Fitting a nanobody to a greasy, proline-rich patch

How does a small binding domain hold on to a surface made largely of aromatic rings and prolines? Such a patch offers broad nonpolar faces but few side chains that can form hydrogen bonds, so a binder has to cover the greasy surface while still finding the few polar partners at its edges. Too little side chain leaves the patch exposed; too much may not fit.

The target is a DUF1918 domain-containing protein from Actinomycetes, and the binder is a nanobody (VHH). Every structure and ranking here comes from computation; none of it has been tested at the bench.

Target sequence: MKAQPGDWLVVHSHIEGRHDRRAEILATGPDGEPPFTVRWTDDEHEGLFFPGPDSQILTPAEQAAHARAEAELIDRVQATIGRTTTDR
Starting nanobody: QVQLVESGGGLVQAGGSLRLSCAASGRTSSINAMGWFRQAPGKERESVAAINIGYNYTHYADSVKGRFTISRDNSKNTVYLQMNSLKPEDTAVYYCAAVIGSASTDPHDWDYWGQGTQVTVSS

Predicted structure:
């Protein structure tokens, strides 16, 4: 598995109900090989990461598109909750 | 599940060598990486070395590069840590760890742990 600095990492959970973890890839080994130095979005912790079968690499454009789509979904859900939860 | 058993710890003089072993048993076919962590008194557990089972990749902490070598025997599900040129600063309990998914230098990301083996380096 290869990456470039600026790419993004998604680590998928096999445990039902757990969310994927995401990180920015800050550095790679030679020729884009692991390990990756990453910054996790949930706690901004930096560390070395050794990808396994549960991980996926996204380009910066793909990550930006996923973040925008997620933000738009959250806005729609909150607007709906605001309209329906106040009907009393 | 997976059980890990460390061996090979002990007392050694500075400049000496030890070889740690970690044998994995149980449902080992799903292990993606194995590695070594250590914890000295009053310090947090830290990554020492790791090896990816599916890729021929290894990692070492800066403090041990050039002195320690991690390796494995695929037929025995066993990982080794050759520790050369030992220093008093290497004194710690050494833990073997294994992970099903991706690995990292964060000990909380590892699924299975051994009980630890003491390494003591005297001056």
């Amino acid at each position: 598995m290869k990456a470039q600095p600026g790419d993004w990492l998604v680590v998928h959970s096999h445990i039902e109900g757990r969310h994927d973890r995401r990180a920015e890839i800050l550095a790679t080994g030679p020729d884009g090989e692991p390990p990756f130095t990453v910054r996790w979005t949930d706690d901004e912790h930096e560390g070395l990461f050794f990808p396994g079968p549960d991980s996926q690499i996204l380009t910066p454009a793909e990550q930006a598109a996923h973040a925008r789509a997620e933000a738009e979904l959250i806005d729609r859900v909150q607007a709906t909750i605001g309209r329906t939860t106040t009907d009393r | 599940q997976v059980q890990l058993v460390e061996s090979g710890g002990g007392l050694v003089q500075a400049g000496g060598s030890l070889r740690l072993s970690c044998a994995a048993s149980g449902r080992t076919s799903s292990i993606n990486a194995m590695g070594w962590f250590r914890q000295a008194p009053g310090k947090e557990r830290e990554s020492v070395a790791a090896i990816n089972i599916g890729y021929n990749y290894t990692h070492y902490a800066d403090s041990v590069k050039g002195r320690f070598t991690i390796s494995r025997d695929n037929s025995k599900n066993t990982v080794y840590l050759q520790m050369n040129s030992l220093k008093p600063e290497d004194t710690a309990v050494y833990y073997c760890a294994a992970v099903i998914g991706s690995a990292s230098t964060d000990p909380h990301d590892w699924d299975y742990w051994g009980q630890g083996t003491q390494v003591t380096v005297s001056s």

Residues are numbered sequentially along each chain. On the target, the patch combines Trp40, Leu48, Phe49 and Phe50 with Pro34, Pro35, Pro51 and Pro53, while Arg21 and Asp54 supply charge. On the nanobody, the edits fall in two loops, CDR2 and CDR3. The starting design has no reliable predicted pose, so its contacts cannot be listed. Each variant is compared with the incumbent, the best design so far.

Problem: In CDR3, p.Ser102Gly and p.Ala103Ser are made together. One removes a small polar side chain and the other adds one. With no dependable pose, the old contacts are unknown. Does the exchange matter?
Solution: The variant ranks level with the incumbent, which stays. The new residues have no dependable pose either, so the contacts offer no explanation.

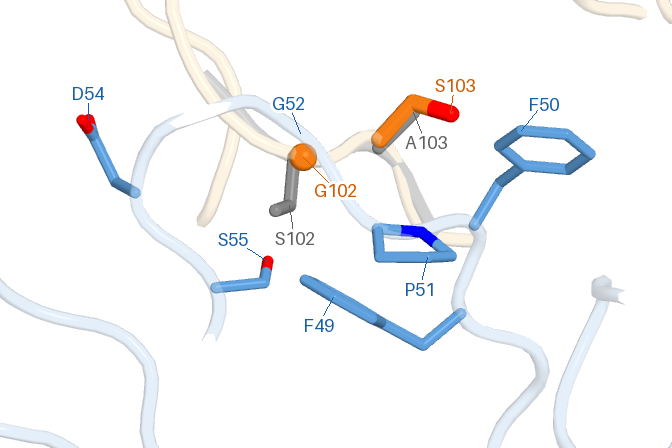
Close-up of p.Ser102Gly and p.Ala103Ser, with the old side chains gray, the new ones orange and target residues Phe49, Phe50, Pro51, Gly52, Asp54 and Ser55 blue. The close-ups each come from a single predicted structure, whose polar contacts are dashed; the text follows the consensus of the predictions, so the two can differ.

Problem: p.Ser104Tyr puts a large aromatic ring in CDR3, and p.Asp109Glu lengthens an acidic side chain in the same loop. What the original Ser and Asp touch is still unresolved. Do the two edits help together?
Solution: This variant ranks lower, and the incumbent stays. Its pose is also uncertain, and because the edits arrive as a pair, neither can be blamed on its own.

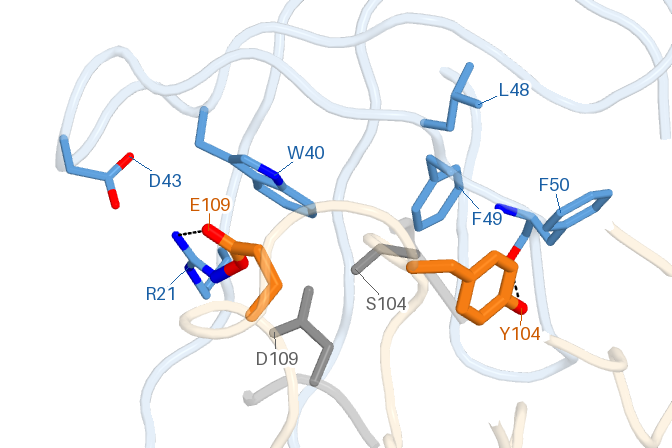
Close-up of p.Ser104Tyr and p.Asp109Glu, with target residues Arg21, Trp40, Asp43, Leu48, Phe49 and Phe50.

Problem: p.His108Arg, also in CDR3, replaces an imidazole with a longer, positively charged side chain. No contact can be assigned to His108 with any confidence. Is the added charge useful?
Solution: Predicted binding is essentially unchanged, so His108 stays. No reliable contact appears for Arg108, and nothing suggests that the charge finds a partner.

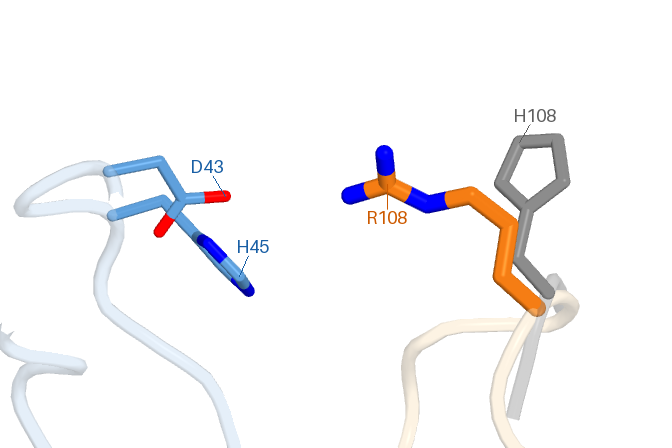
Close-up of p.His108Arg, with target residues Asp43 and His45.

Problem: p.Ser102Trp exchanges one of the smallest polar side chains for the largest aromatic one. The contacts of Ser102 remain undefined at this stage. Can a big ring exploit a greasy patch from here?
Solution: The variant ranks lower and is dropped. There is no trustworthy pose to inspect, but the sheer bulk of Trp is a plausible cause.

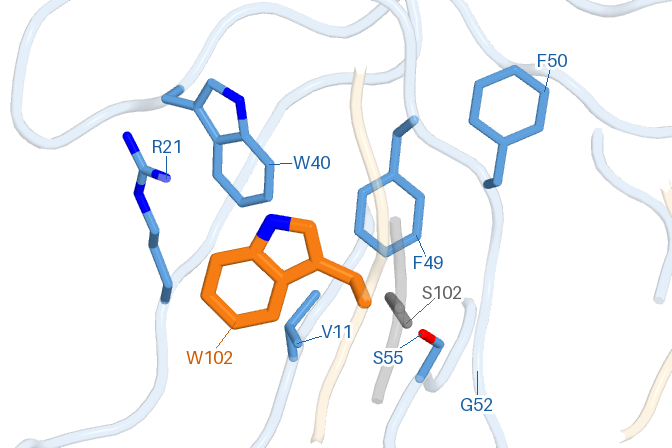
Close-up of p.Ser102Trp, with target residues Val11, Arg21, Trp40, Phe49, Phe50, Gly52 and Ser55.

Problem: p.Ser104Asp keeps the CDR3 side chain small but gives it a negative charge. The old Ser has no settled contacts. Does the charge change anything?
Solution: Hardly: the variant ranks alongside the incumbent, and Ser104 is retained. The pose remains unclear, so the contacts cannot say why.

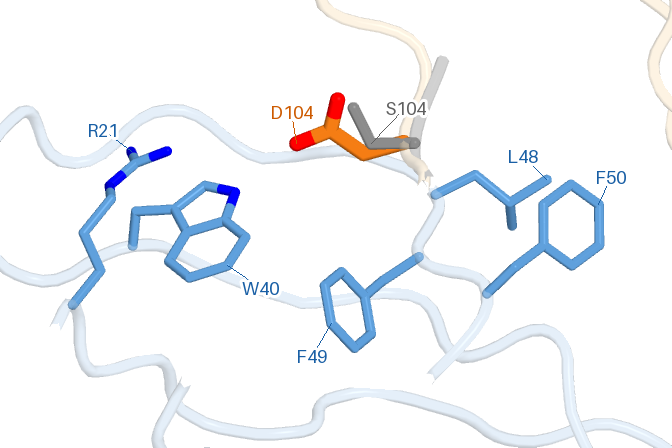
Close-up of p.Ser104Asp, with target residues Arg21, Trp40, Leu48, Phe49 and Phe50.

Problem: p.Ser104Thr keeps the hydroxyl and adds a methyl group. As before, the contacts of Ser104 cannot be read. Is one extra methyl enough to matter?
Solution: Predicted binding is stronger, and Thr104 is carried forward into a new incumbent. Thr104 now rests against the target's Phe49. The likely reason is that the methyl adds a little nonpolar surface beside an aromatic ring.

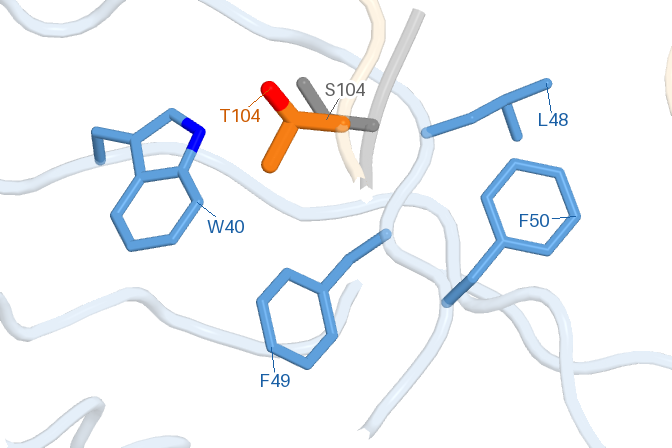
Close-up of p.Ser104Thr, with target residues Trp40, Leu48, Phe49 and Phe50.

Problem: p.Gly101Leu and p.His108Arg are combined in CDR3. In the incumbent, Gly101 makes only slight contact with the target's Gly52, Pro53 and Asp54, and His108 has no lasting contact. Can a greasy side chain at 101 make more of its neighbors?
Solution: The variant ranks lower, so both original residues stay. Neither new residue has a dependable pose. Leu may be too bulky where Gly has no side chain at all, though the paired edit leaves this open.

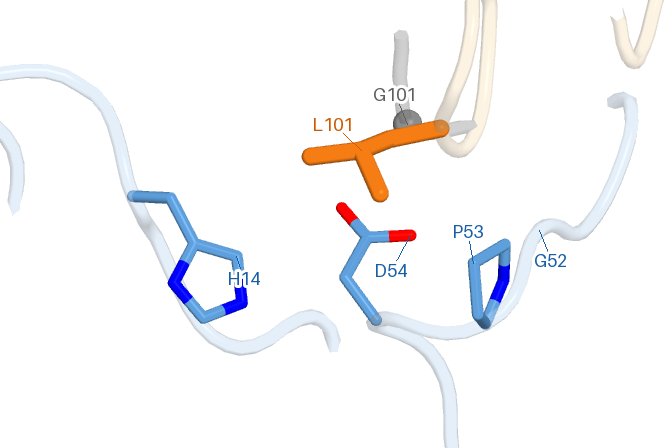
Close-up of p.Gly101Leu, with target residues His14, Gly52, Pro53 and Asp54.

Problem: p.Gly54Phe places an aromatic ring in CDR2, where Gly54 has no lasting contact with the target. Does the ring find something to cover?
Solution: The ranking barely moves, and Gly54 stays. Phe54 has no lasting target contact either, which fits the flat result.

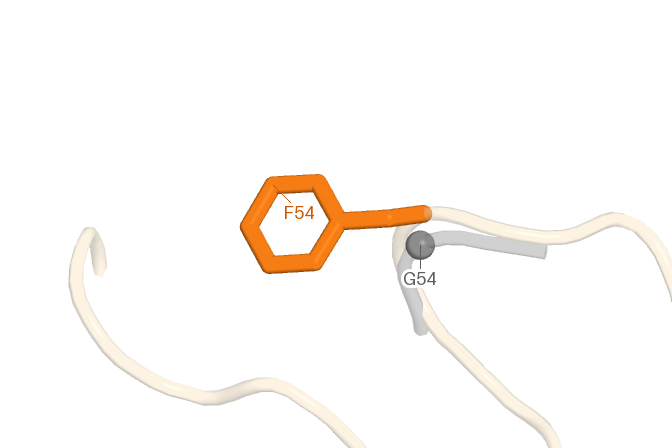
Close-up of p.Gly54Phe, with no target residue close enough to be drawn.

Problem: p.Tyr55Ile, in CDR2, trades a large aromatic side chain with a hydroxyl for a smaller, wholly nonpolar one. Tyr55 only grazes the target's Met1 and Pro51. Is the smaller residue a loss?
Solution: No, the variant ranks higher, and Ile55 joins the incumbent. It packs against the target's Pro34, probably because a compact nonpolar side chain suits a proline surface.

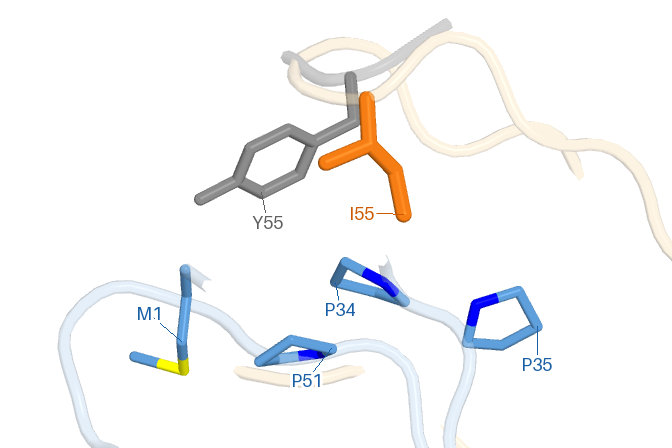
Close-up of p.Tyr55Ile, with target residues Met1, Pro34, Pro35 and Pro51.

Problem: p.Gly101Tyr returns to the CDR3 glycine, which still lightly touches the target's Gly52, Pro53 and Asp54. This time the edit is made alone. Will an aromatic side chain do well there?
Solution: Predicted binding is weaker, and Gly101 is kept. Tyr101 has no reliable pose. Since this edit stands alone, it strengthens the inference that position 101 has little room for a large side chain.

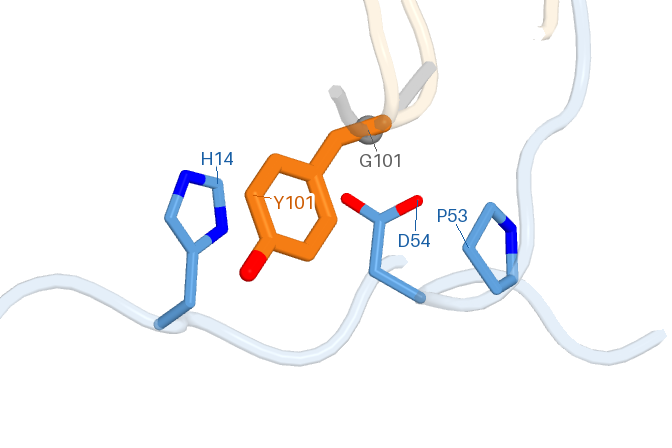
Close-up of p.Gly101Tyr, with target residues His14, Pro53 and Asp54.

Problem: p.Ser102Thr adds a methyl to a busy CDR3 residue. Ser102 packs against the target's Phe49 and Pro51. Its side chain hydrogen-bonds to the backbone of Gly52 and to Asp54, and its own backbone also hydrogen-bonds to Asp54. Can Thr improve on that?
Solution: It ranks lower, and Ser102 stays. Yet Thr102 keeps all those contacts and adds packing on the target's Val11. Elsewhere, the binder's Tyr57 gains a hydrogen bond to Glu33 but loses its packing on Pro35, while Asp109 gains a salt bridge with Arg21. On balance, these contacts do not explain the drop.

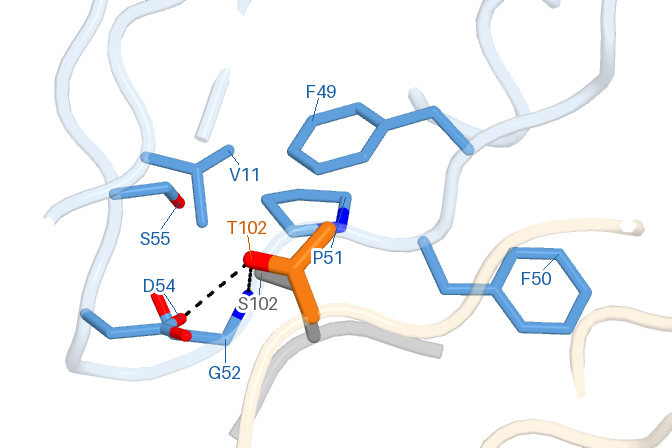
Close-up of p.Ser102Thr, with target residues Val11, Phe49, Phe50, Pro51, Gly52, Asp54 and Ser55.

Problem: p.Asn52Leu makes a polar CDR2 position nonpolar. Asn52 has only slight contact with the target's Phe50 and Pro51. Does a greasy replacement grip better?
Solution: The variant ranks lower, so Asn52 remains, even though Leu52 packs against Phe50. Better local packing is evidently not sufficient, and the contacts do not show what is lost.

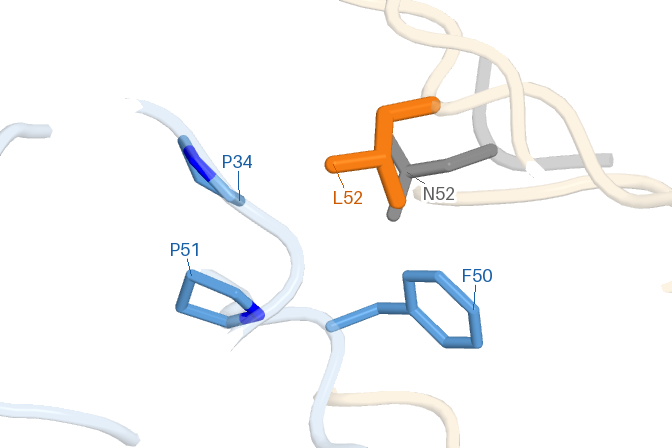
Close-up of p.Asn52Leu, with target residues Pro34, Phe50 and Pro51.

Problem: p.Thr105Glu gives CDR3 a longer, negatively charged side chain. Thr105 has just a slight contact with the target's Leu48. Can Glu secure that edge?
Solution: Predicted binding is weaker, and Thr105 is retained. Glu105 does pack on Leu48, and its side chain hydrogen-bonds to that residue's backbone, so the listed contacts leave the lower ranking unexplained.

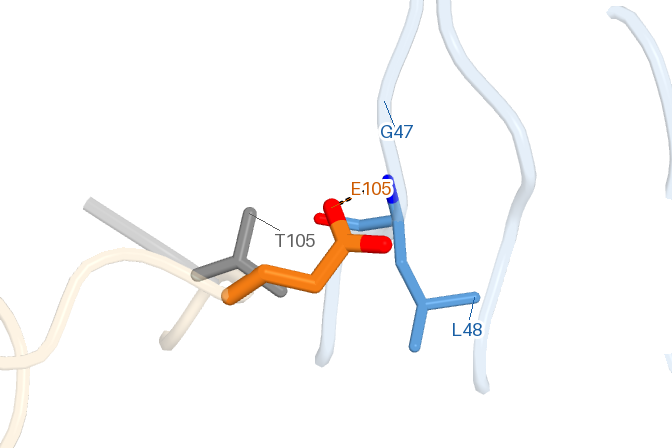
Close-up of p.Thr105Glu, with target residues Gly47 and Leu48.

Problem: p.Ser102Leu and p.Ala103Ile make two neighboring CDR3 residues larger and nonpolar. Ser102 holds the packing and hydrogen bonds described above. Ala103 packs on the target's Phe50 and shares a backbone-to-backbone hydrogen bond with it. Does extra grease pay here?
Solution: The variant ranks far lower, and the incumbent stays. Neither new residue has a dependable pose. One likely factor is that Leu cannot supply the side-chain hydrogen bonds of Ser, but the two edits cannot be separated.

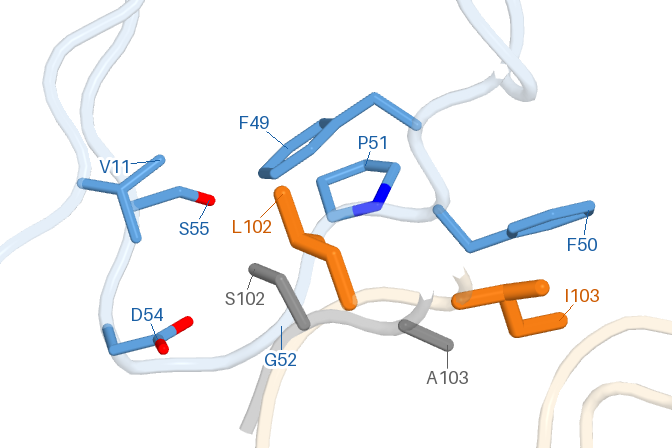
Close-up of p.Ser102Leu and p.Ala103Ile, the variant laid onto the earlier design's pose, with target residues Val11, Phe49, Phe50, Pro51, Gly52, Asp54 and Ser55.

Problem: p.Asn52Ile tries another nonpolar side chain at the CDR2 position where Asn52 lightly touches the target's Phe50 and Pro51. Ile has the same atoms as Leu, branched differently. Does the shape matter?
Solution: It seems to: this variant ranks higher, and Ile52 is carried forward. Ile52 packs on Phe50, just as Leu52 does, so that contact alone cannot account for the difference. The binder's Asp111 also gains packing on the target's His14.

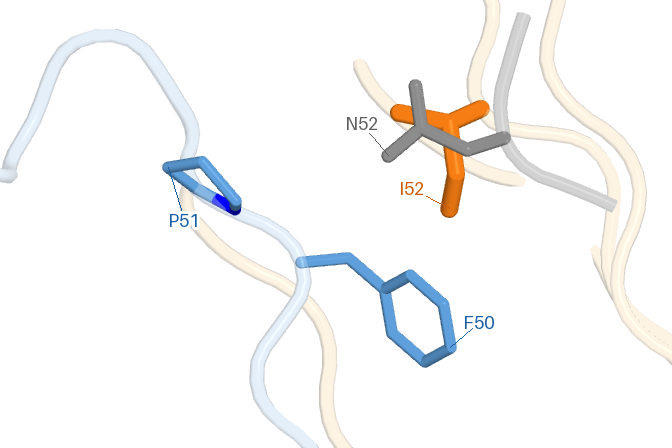
Close-up of p.Asn52Ile, with target residues Phe50 and Pro51.

Problem: p.Gly54Phe comes back, now with p.Ile100Thr in CDR3. Gly54 has no lasting contact, and Ile100 just brushes the target's Pro53. Does the ring fare differently in this incumbent?
Solution: The pair ranks higher, and both edits are carried forward. Phe54 now packs on the target's Pro51, Gly52 and Pro53, a reasonable match of aromatic ring to prolines. Thr100 still only brushes Pro53. Ile55 adds packing on Phe50 and Pro51, and Thr105 on Phe50, while Asp111 loses its contacts with His14. The credit cannot be divided between the two edits.

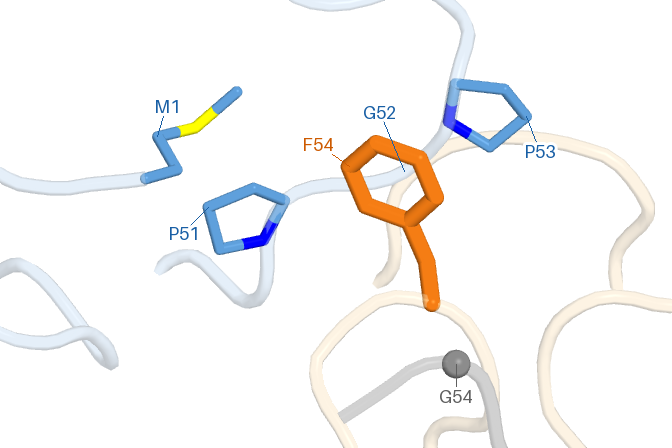
Close-up of p.Gly54Phe, with target residues Met1, Pro51, Gly52 and Pro53.

The last incumbent is the best design overall. It carries p.Asn52Ile, p.Gly54Phe, p.Tyr55Ile, p.Ile100Thr and p.Ser104Thr, ranks far higher than the start, and has a confident predicted interface.

Final nanobody: QVQLVESGGGLVQAGGSLRLSCAASGRTSSINAMGWFRQAPGKERESVAAIIIFINYTHYADSVKGRFTISRDNSKNTVYLQMNSLKPEDTAVYYCAAVTGSATTDPHDWDYWGQGTQVTVSS

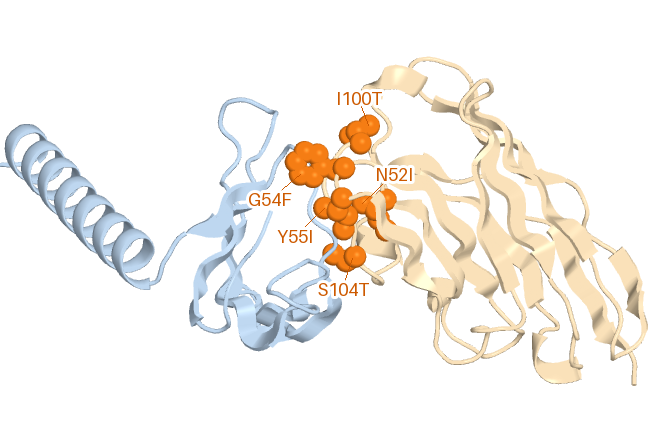
The whole final complex, with the target pale blue, the binder pale orange and the side chains that differ from the start shown as orange spheres.

What does this target want from a binder? The predictions favor a nonpolar CDR2 surface: Ile52 on Phe50, Phe54 across Pro51 to Pro53, and Ile55 on Pro34, Phe50 and Pro51. Shape counts as well as greasiness, since Leu52 ranks lower than Asn52 while Ile52 ranks higher. Phe54 helps only in company; alone, in an earlier incumbent, it changes nothing. The unedited Asn32, Tyr57 and His59 add packing on Pro53, on Pro35 and Phe50, and on Phe50, respectively.

In CDR3, the predictions favor small residues at 101, 102 and 103. Gly101 is best left alone, and Ser102 is worth keeping for its hydrogen bonds around Gly52 and Asp54: Thr, Trp and the Leu-Ile pair all rank lower. Ala103 is tested only in pairs, so its own preference is less certain. Thr suits 104, although its early contact with Phe49 is not among the final design's main contacts. Thr105 covers Leu48 and Phe50, and Glu is best avoided there. Asp109 forms a salt bridge with Arg21, a sound reason to keep its negative charge.